# Designing a minibinder against a DUF4376 domain-containing protein

The target was a DUF4376 domain-containing protein from Gammaproteobacteria.

Target sequence: MTPEMLEAAREARRQGIEAWRTEQEAKPFTFEWNGRIWNAGPDSLGRLSPVVMLAKSVTAQTHMAWSDADNQQVKLSMPELEELAAAMVQAQVDRNDEIYRRQRELKEELNSLKDLNSVRNFIVE

Starting binder sequence: SPSDEAEREAMRRLLRRKRRVLERYERFRRNGRGASSSDELEDIADEVRDLRRELAFFAREGDPVAQYLYQQLQQLLRAVRRELHR

Predicted complex (target, then binder):
Amino acid sequence: MTPEMLEAAREARRQGIEAWRTEQEAKPFTFEWNGRIWNAGPDSLGRLSPVVMLAKSVTAQTHMAWSDADNQQVKLSMPELEELAAAMVQAQVDRNDEIYRRQRELKEELNSLKDLNSVRNFIVE
Amino acid sequence: SPSDEAEREAMRRLLRRKRRVLERYERFRRNGRGASSSDELEDIADEVRDLRRELAFFAREGDPVAQYLYQQLQQLLRAVRRELHR
Repeated sequence: MTPEMLEAAREARRQGIEAWRTEQEAKPFTFEWNGRIWNAGPDSLGRLSPVVMLAKSVTAQTHMAWSDADNQQVKLSMPELEELAAAMVQAQVDRNDEIYRRQRELKEELNSLKDLNSVRNFIVE
Repeated sequence: SPSDEAEREAMRRLLRRKRRVLERYERFRRNGRGASSSDELEDIADEVRDLRRELAFFAREGDPVAQYLYQQLQQLLRAVRRELHR
């Protein structure tokens, strides 16, 4: 084992941790709002965003069906859709903070490994 | 990294400030117009513009939350401007 081989292996694992974080931040997840479980994630927010932006131009009596995580259609008013979007945004921020904290833990674990075999076998999860 | 930590903290602060400015505007809407309505609406518009400017950095980097908040603040600014001209 050379110091150069060990450091190259560490750098490869560091890059793996960065890729892992990007992947985790893009993944769908779920959160609770108003007694139901809803889908979240960048794709979910992207689908909800244009609906919420149009809500300001329609009457307060307008309702839209939005699917919960169990694929049940729920009639929501425009104010309720705005509340759902606010909760979804908060859930995403909270999740990204969790992912960041896990990233820190992974980097600390990686930095504690002293031999090439341990670094090469390091699992990013 | 210290940079990543600062970015996480900045996003949390921006979300809180956005919630507050939206609540401030909604209170204005509930209370009706009075003698200082233009001053209040201008103050709200100033904060909305400041928030939008700060979010632009994150939105340009592709952060989906920042992109959503940026669009929401644009809509709010339009609403505030309409109220200013009523």

All structures and outcomes described here are a model's predictions, plausible but untested by experiment.

## Trial 1: E5N

Swapping E5 for asparagine in the binder's first helix was predicted to be strongly deleterious. Glutamate had both packed against and hydrogen-bonded to target Y100, whereas asparagine only packed. The shorter, uncharged side chain may have been a poorer partner for this region, which includes the positive target residue R104.

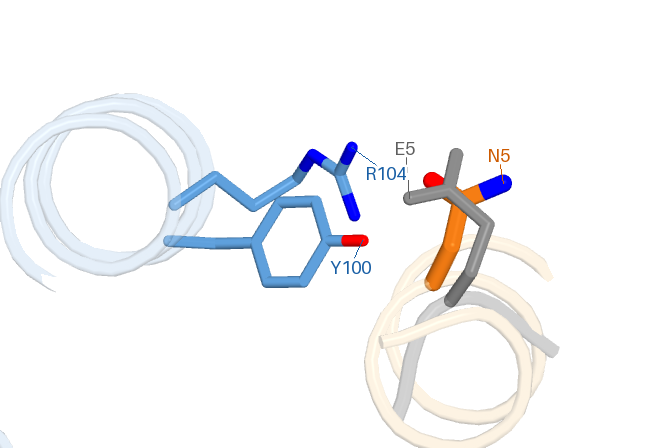
Binder swap E5N beside target Y100 and R104, with the old side chain gray, the new one orange and target residues blue. These views use one predicted model apiece and draw its polar contacts as dashes; only those that persist from model to model count as bonds in the text.

## Trial 2: Q71L and Q75F

Together, Q71L and Q75F in the third helix outperformed the starting design in silico. L71 gave up a hydrogen bond to target S49 but still touched M53, while F75 lay against both M53 and K56. Binder Q72 also gained a hydrogen bond to target E82. Nonpolar side chains plausibly suited the methionine better than glutamines had, although neither swap was tested alone. This design became the parent sequence.

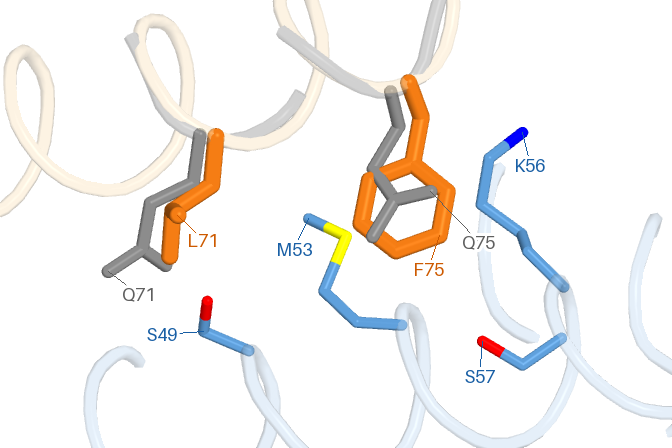
Q71L and Q75F with target S49, M53, K56 and S57.

## Trial 3: R12K

The first-helix swap R12K was predicted to be neutral. Lysine preserved arginine's salt bridge to target D97 and packed against V93 and D97, suggesting that either long, positive side chain could serve. The parent sequence stood.

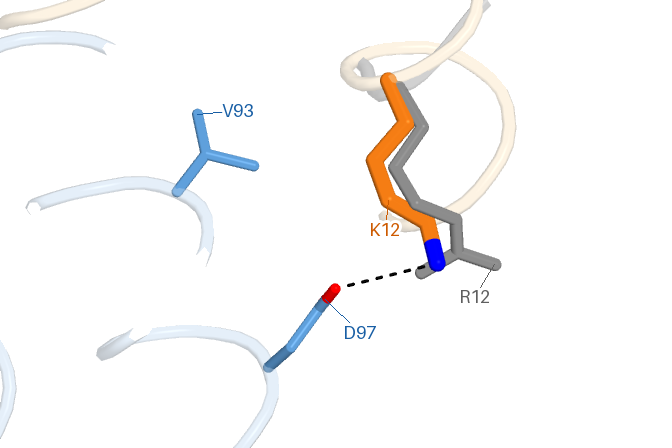
R12K with target V93 and D97.

## Trial 4: Y68M

Y68M, in the third helix, was far inferior by the score and was discarded. Tyrosine had nestled among target L45, S49, V52, M53, A85 and V89. Methionine reached L48 but lost L45, V52 and M53, and binder R8 exchanged its salt bridge with target D97 for one with E25. A flexible chain apparently replaced the broad ring poorly in this setting.

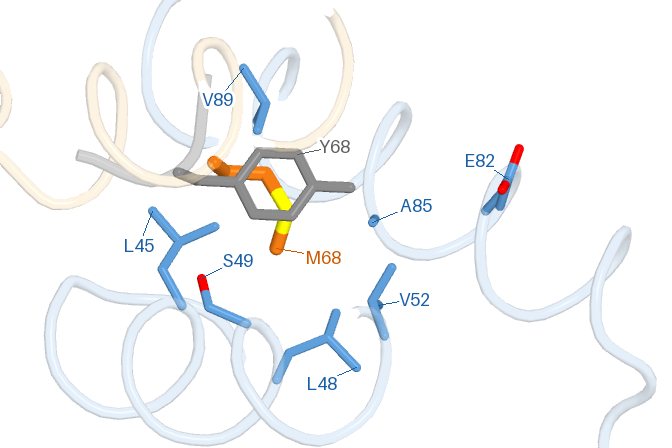
Y68M with target L45, L48, S49, V52, E82, A85 and V89.

## Trial 5: E5D

Shortening E5 to aspartate was predicted to weaken binding greatly. D5 still packed against and hydrogen-bonded to target Y100, although binder D4 lost its packing there and binder Q72 its bond to target E82. These changes did not clearly explain so large a penalty, but charge alone was evidently insufficient and glutamate's reach may have mattered. E5 stayed.

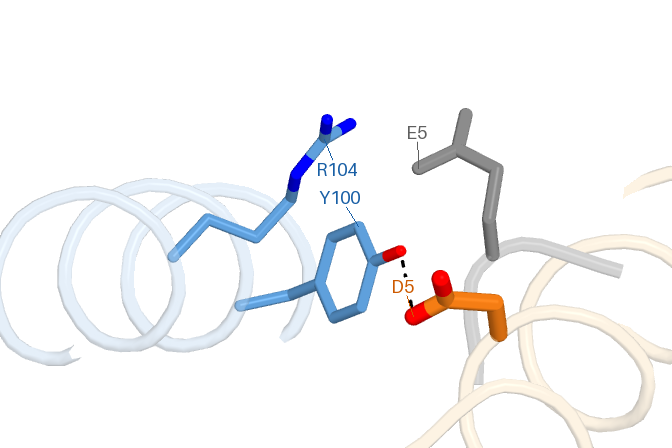
E5D with target Y100 and R104.

## Trial 6: L71A

Trimming L71 to alanine made no appreciable difference in silico. Alanine still touched target M53, and binder F75 gained contact with target S57. Leucine's bulk therefore seemed dispensable, but without an improvement the parent sequence kept it.

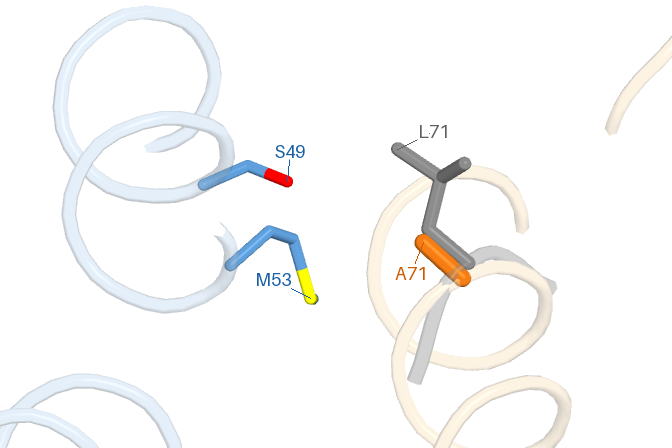
L71A with target S49 and M53.

## Trial 7: Y68M and F75N

The combination of Y68M and F75N was predicted to be neutral. M68 lost target M53 and gained L48, this time retaining L45 and V52. N75 replaced phenylalanine's packing with hydrogen bonds to target E82 and the backbone of V52. Since Y68M alone had fared much worse on the same parent, F75N appeared to compensate, perhaps by anchoring the helix through those bonds. Neither swap was carried forward.

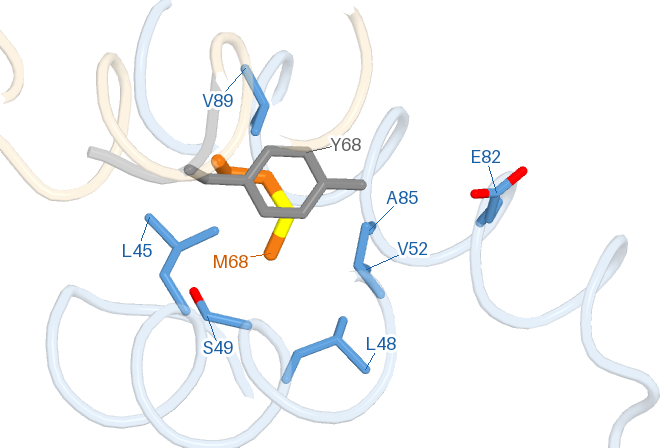
The Y68M swap of this pair, with target L45, L48, S49, V52, E82, A85 and V89.

## Trial 8: L71W

With tryptophan in place of L71, the design underperformed in silico. The large ring found no partner beyond target M53, which leucine already touched, and binder Q72 lost its hydrogen bond to target E82. A site that accepted alanine and leucine may have had too little room for tryptophan, so L71 remained.

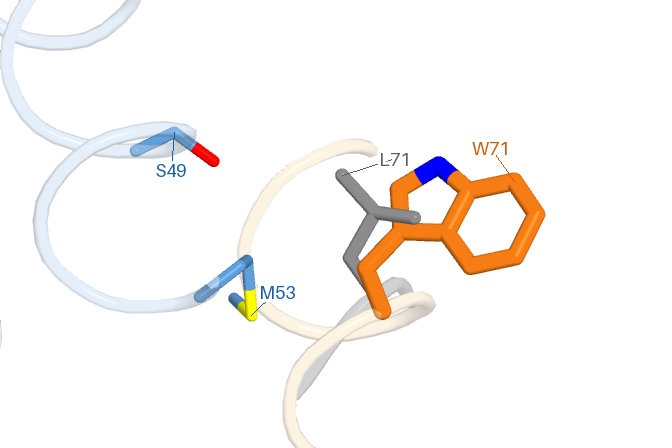
L71W with target S49 and M53.

## Trial 9: E5Q and R8N

Introducing E5Q and R8N together was predicted to be highly deleterious. Q5 kept glutamate's packing and hydrogen bond with target Y100. R8 had formed a salt bridge with target D97, hydrogen-bonded to the V93 backbone and packed against N96 and Y100, despite lying near the positive R21. N8 only grazed this surface. Losing that network was a plausible cause, but the removal of the charge at position 5 could also have contributed. Both swaps were dropped.

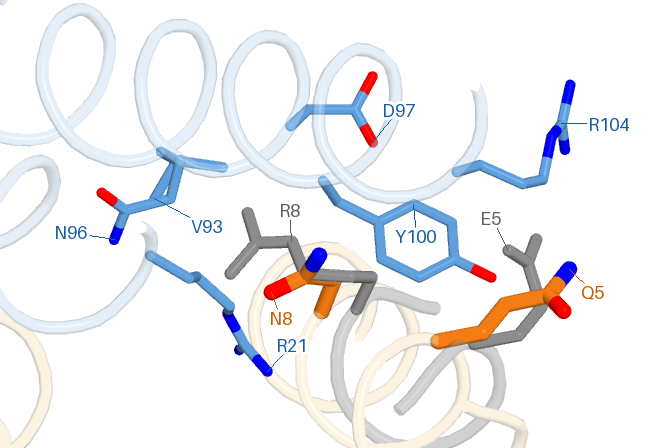
E5Q and R8N with target R21, V93, N96, D97, Y100 and R104.

## Trial 10: D39A and L71A

Pairing D39A with L71A left the design about level with the parent sequence by the score. Position 39, in the second helix, made no lasting target contact with either side chain. A71 again touched target M53, while binder F75 again reached target S57. The result echoed L71A alone, and the pair was not adopted.

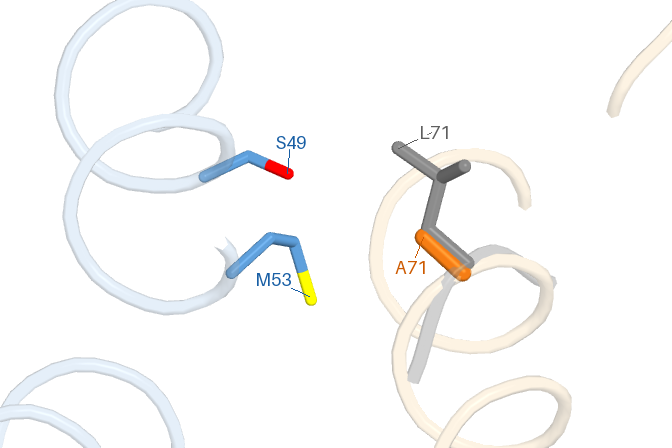
The L71A swap of this pair, with target S49 and M53.

## Trial 11: Q72L

The third-helix swap Q72L was predicted to strengthen binding. Glutamine had offered a hydrogen bond to target E82 that disappeared in several variants. Leucine instead packed against both K56 and E82, and binder L15 gained contact with target Q90. Charged side chains have nonpolar stems, and covering these may have been worth more than the hydrogen bond. This design became the new parent sequence.

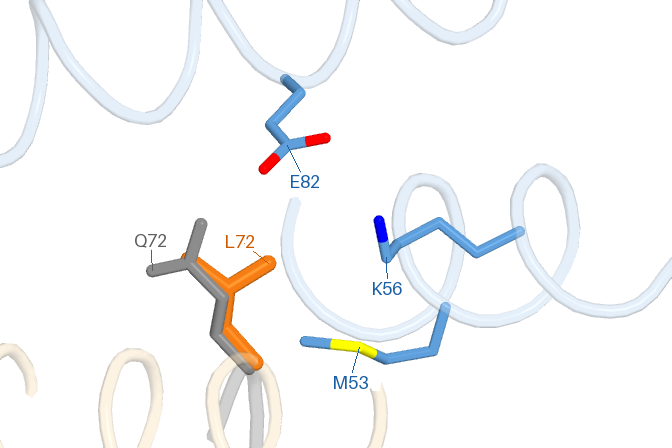
Q72L with target M53, K56 and E82.

## Trial 12: L15R

L15R, in the first helix, was far inferior by the score, and the model could not place the variant reliably on the target. Leucine had rested against target V89, Q90 and V93. Forcing a long, charged side chain against the valines would probably be costly, though no dependable structure was available to confirm this. L15 was retained.

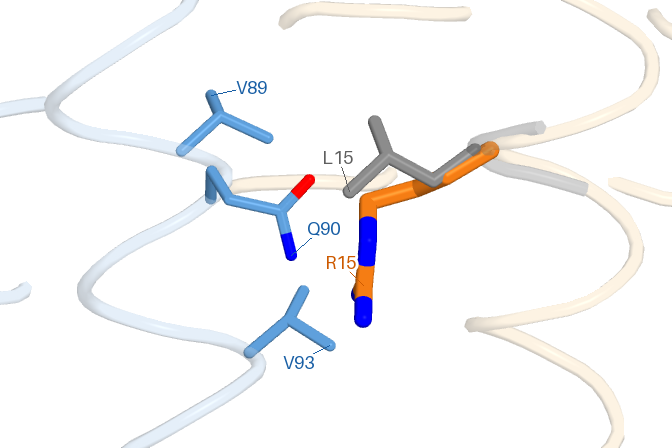
L15R laid onto the parent's pose, with target V89, Q90 and V93.

## Trial 13: L72R

Replacing L72 with arginine was predicted to be neutral. R72 kept the packing against target K56, added M53 and formed a salt bridge with E82. However, it brought a positive charge close to K56, and binder Y68 lost contact with target V52. The gains and costs may have cancelled, and the parent sequence was unchanged.

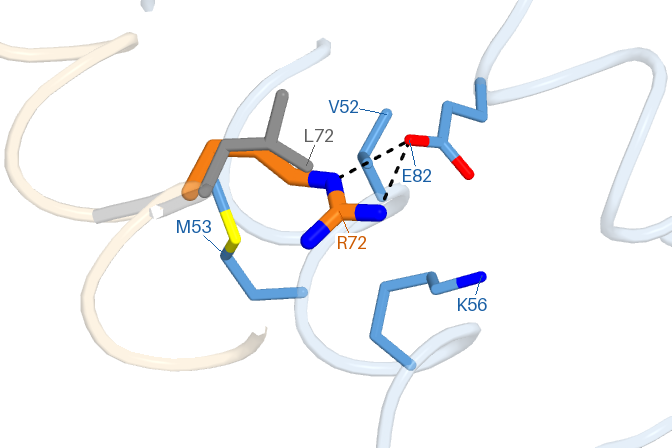
L72R with target V52, M53, K56 and E82.

## Trial 14: N31R

N31R neither outperformed nor underperformed the parent sequence in silico. This first-helix position had no persistent target contact before or after the swap, which probably explained its indifference to the added charge. It was not kept.

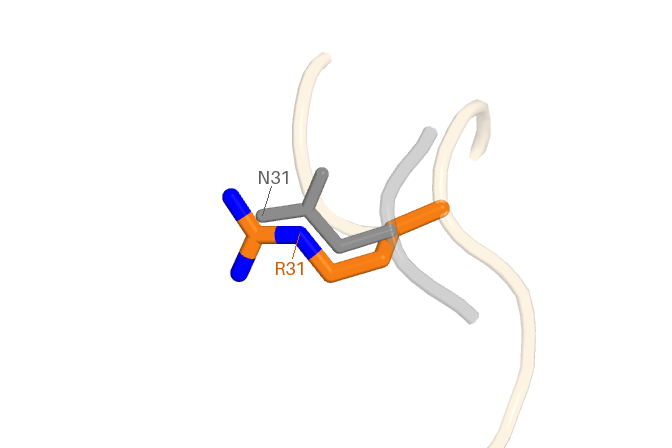
N31R, with no target residue near enough to be drawn.

## Trial 15: D4W and Y68N

The double swap D4W and Y68N was predicted to be severely deleterious, and it yielded no trustworthy binding pose. In the parent, D4 had formed a salt bridge with target R21 and packed against Y100, while Y68 had covered the largely nonpolar patch around V52 and V89. Tryptophan could not supply the charge, nor asparagine the broad ring. Either loss might have been responsible, and both swaps were discarded.

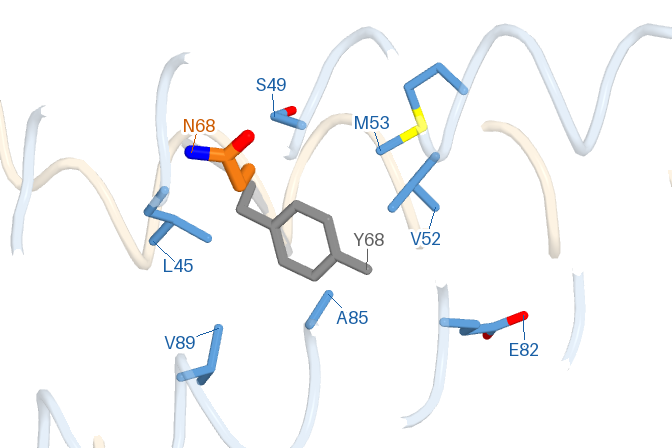
Y68N laid onto the parent's pose, with target L45, S49, V52, M53, E82, A85 and V89.

## Trial 16: Y68F

Removing the hydroxyl of Y68 through Y68F was predicted to weaken binding. Phenylalanine touched the same target residues, but binder V65 lost target V89 and binder L72 lost target E82. No hydrogen bond from the hydroxyl had been identified, so the contacts left its role uncertain. It may have helped seat the helix, and tyrosine stayed.

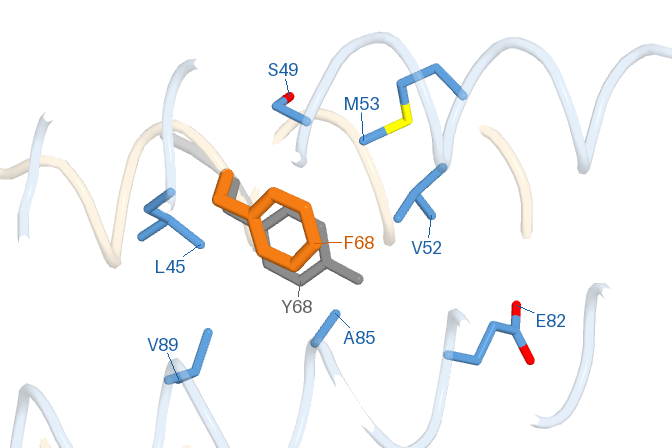
Y68F with target L45, S49, V52, M53, E82, A85 and V89.

## Trial 17: Y68M and R78Q

Y68M combined with R78Q underperformed the parent sequence in silico. M68 again gained target L48 at the expense of V52 and M53, while binder L15 and V65 lost target V89 and binder L72 lost target K56. Q78 merely brushed K56, where arginine had made no stable target contact. The pattern resembled Y68M alone, although the swaps' effects could not be separated here. Neither was adopted.

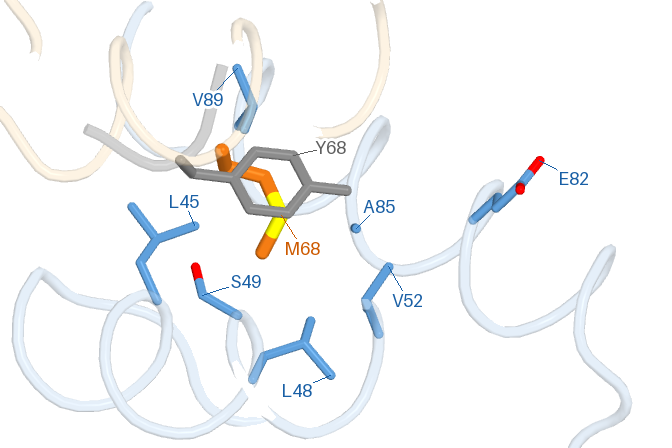
The Y68M swap of this pair, with target L45, L48, S49, V52, E82, A85 and V89.

## The final design

The best design came from trial 11 and carried Q71L, Q72L and Q75F. It was far superior to the starting design by the score, and its interface was predicted with confidence.

Final binder sequence: SPSDEAEREAMRRLLRRKRRVLERYERFRRNGRGASSSDELEDIADEVRDLRRELAFFAREGDPVAQYLYLLLQFLLRAVRRELHR

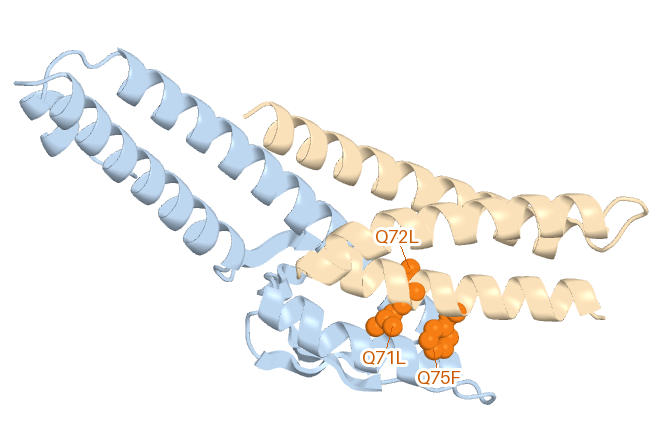
The final complex, with the target pale blue, the binder pale orange and the side chains that differ from the start as orange spheres.

## What the target wants from a binder

On the binder's first helix, the predictions favored long, charged side chains facing the target's polar region. E5 packed against target Y100 and, in the final model, formed a salt bridge with R104. Shorter replacements fared badly. Binder R8 and R12 paired with target D97, with lysine acceptable at position 12. Binder D4 paired with target R21, though D4 and R8 were never changed alone. Further along, position 15 favored leucine over arginine against target V89 and V93.

On the third helix, the predictions favored tyrosine at position 68, spanning target L45, S49, V52, M53, A85 and V89. Phenylalanine fell short, and methionine matched it only alongside F75N. Beside it, the preferred arrangement covered target M53, K56 and E82 with leucine or alanine at 71, leucine or arginine at 72, and phenylalanine at 75. Swaps away from the interface, at 31 and 39, offered no evident gain. The predictions argued against shortening E5, placing arginine at 15, putting tryptophan at 71 or replacing Y68 on its own.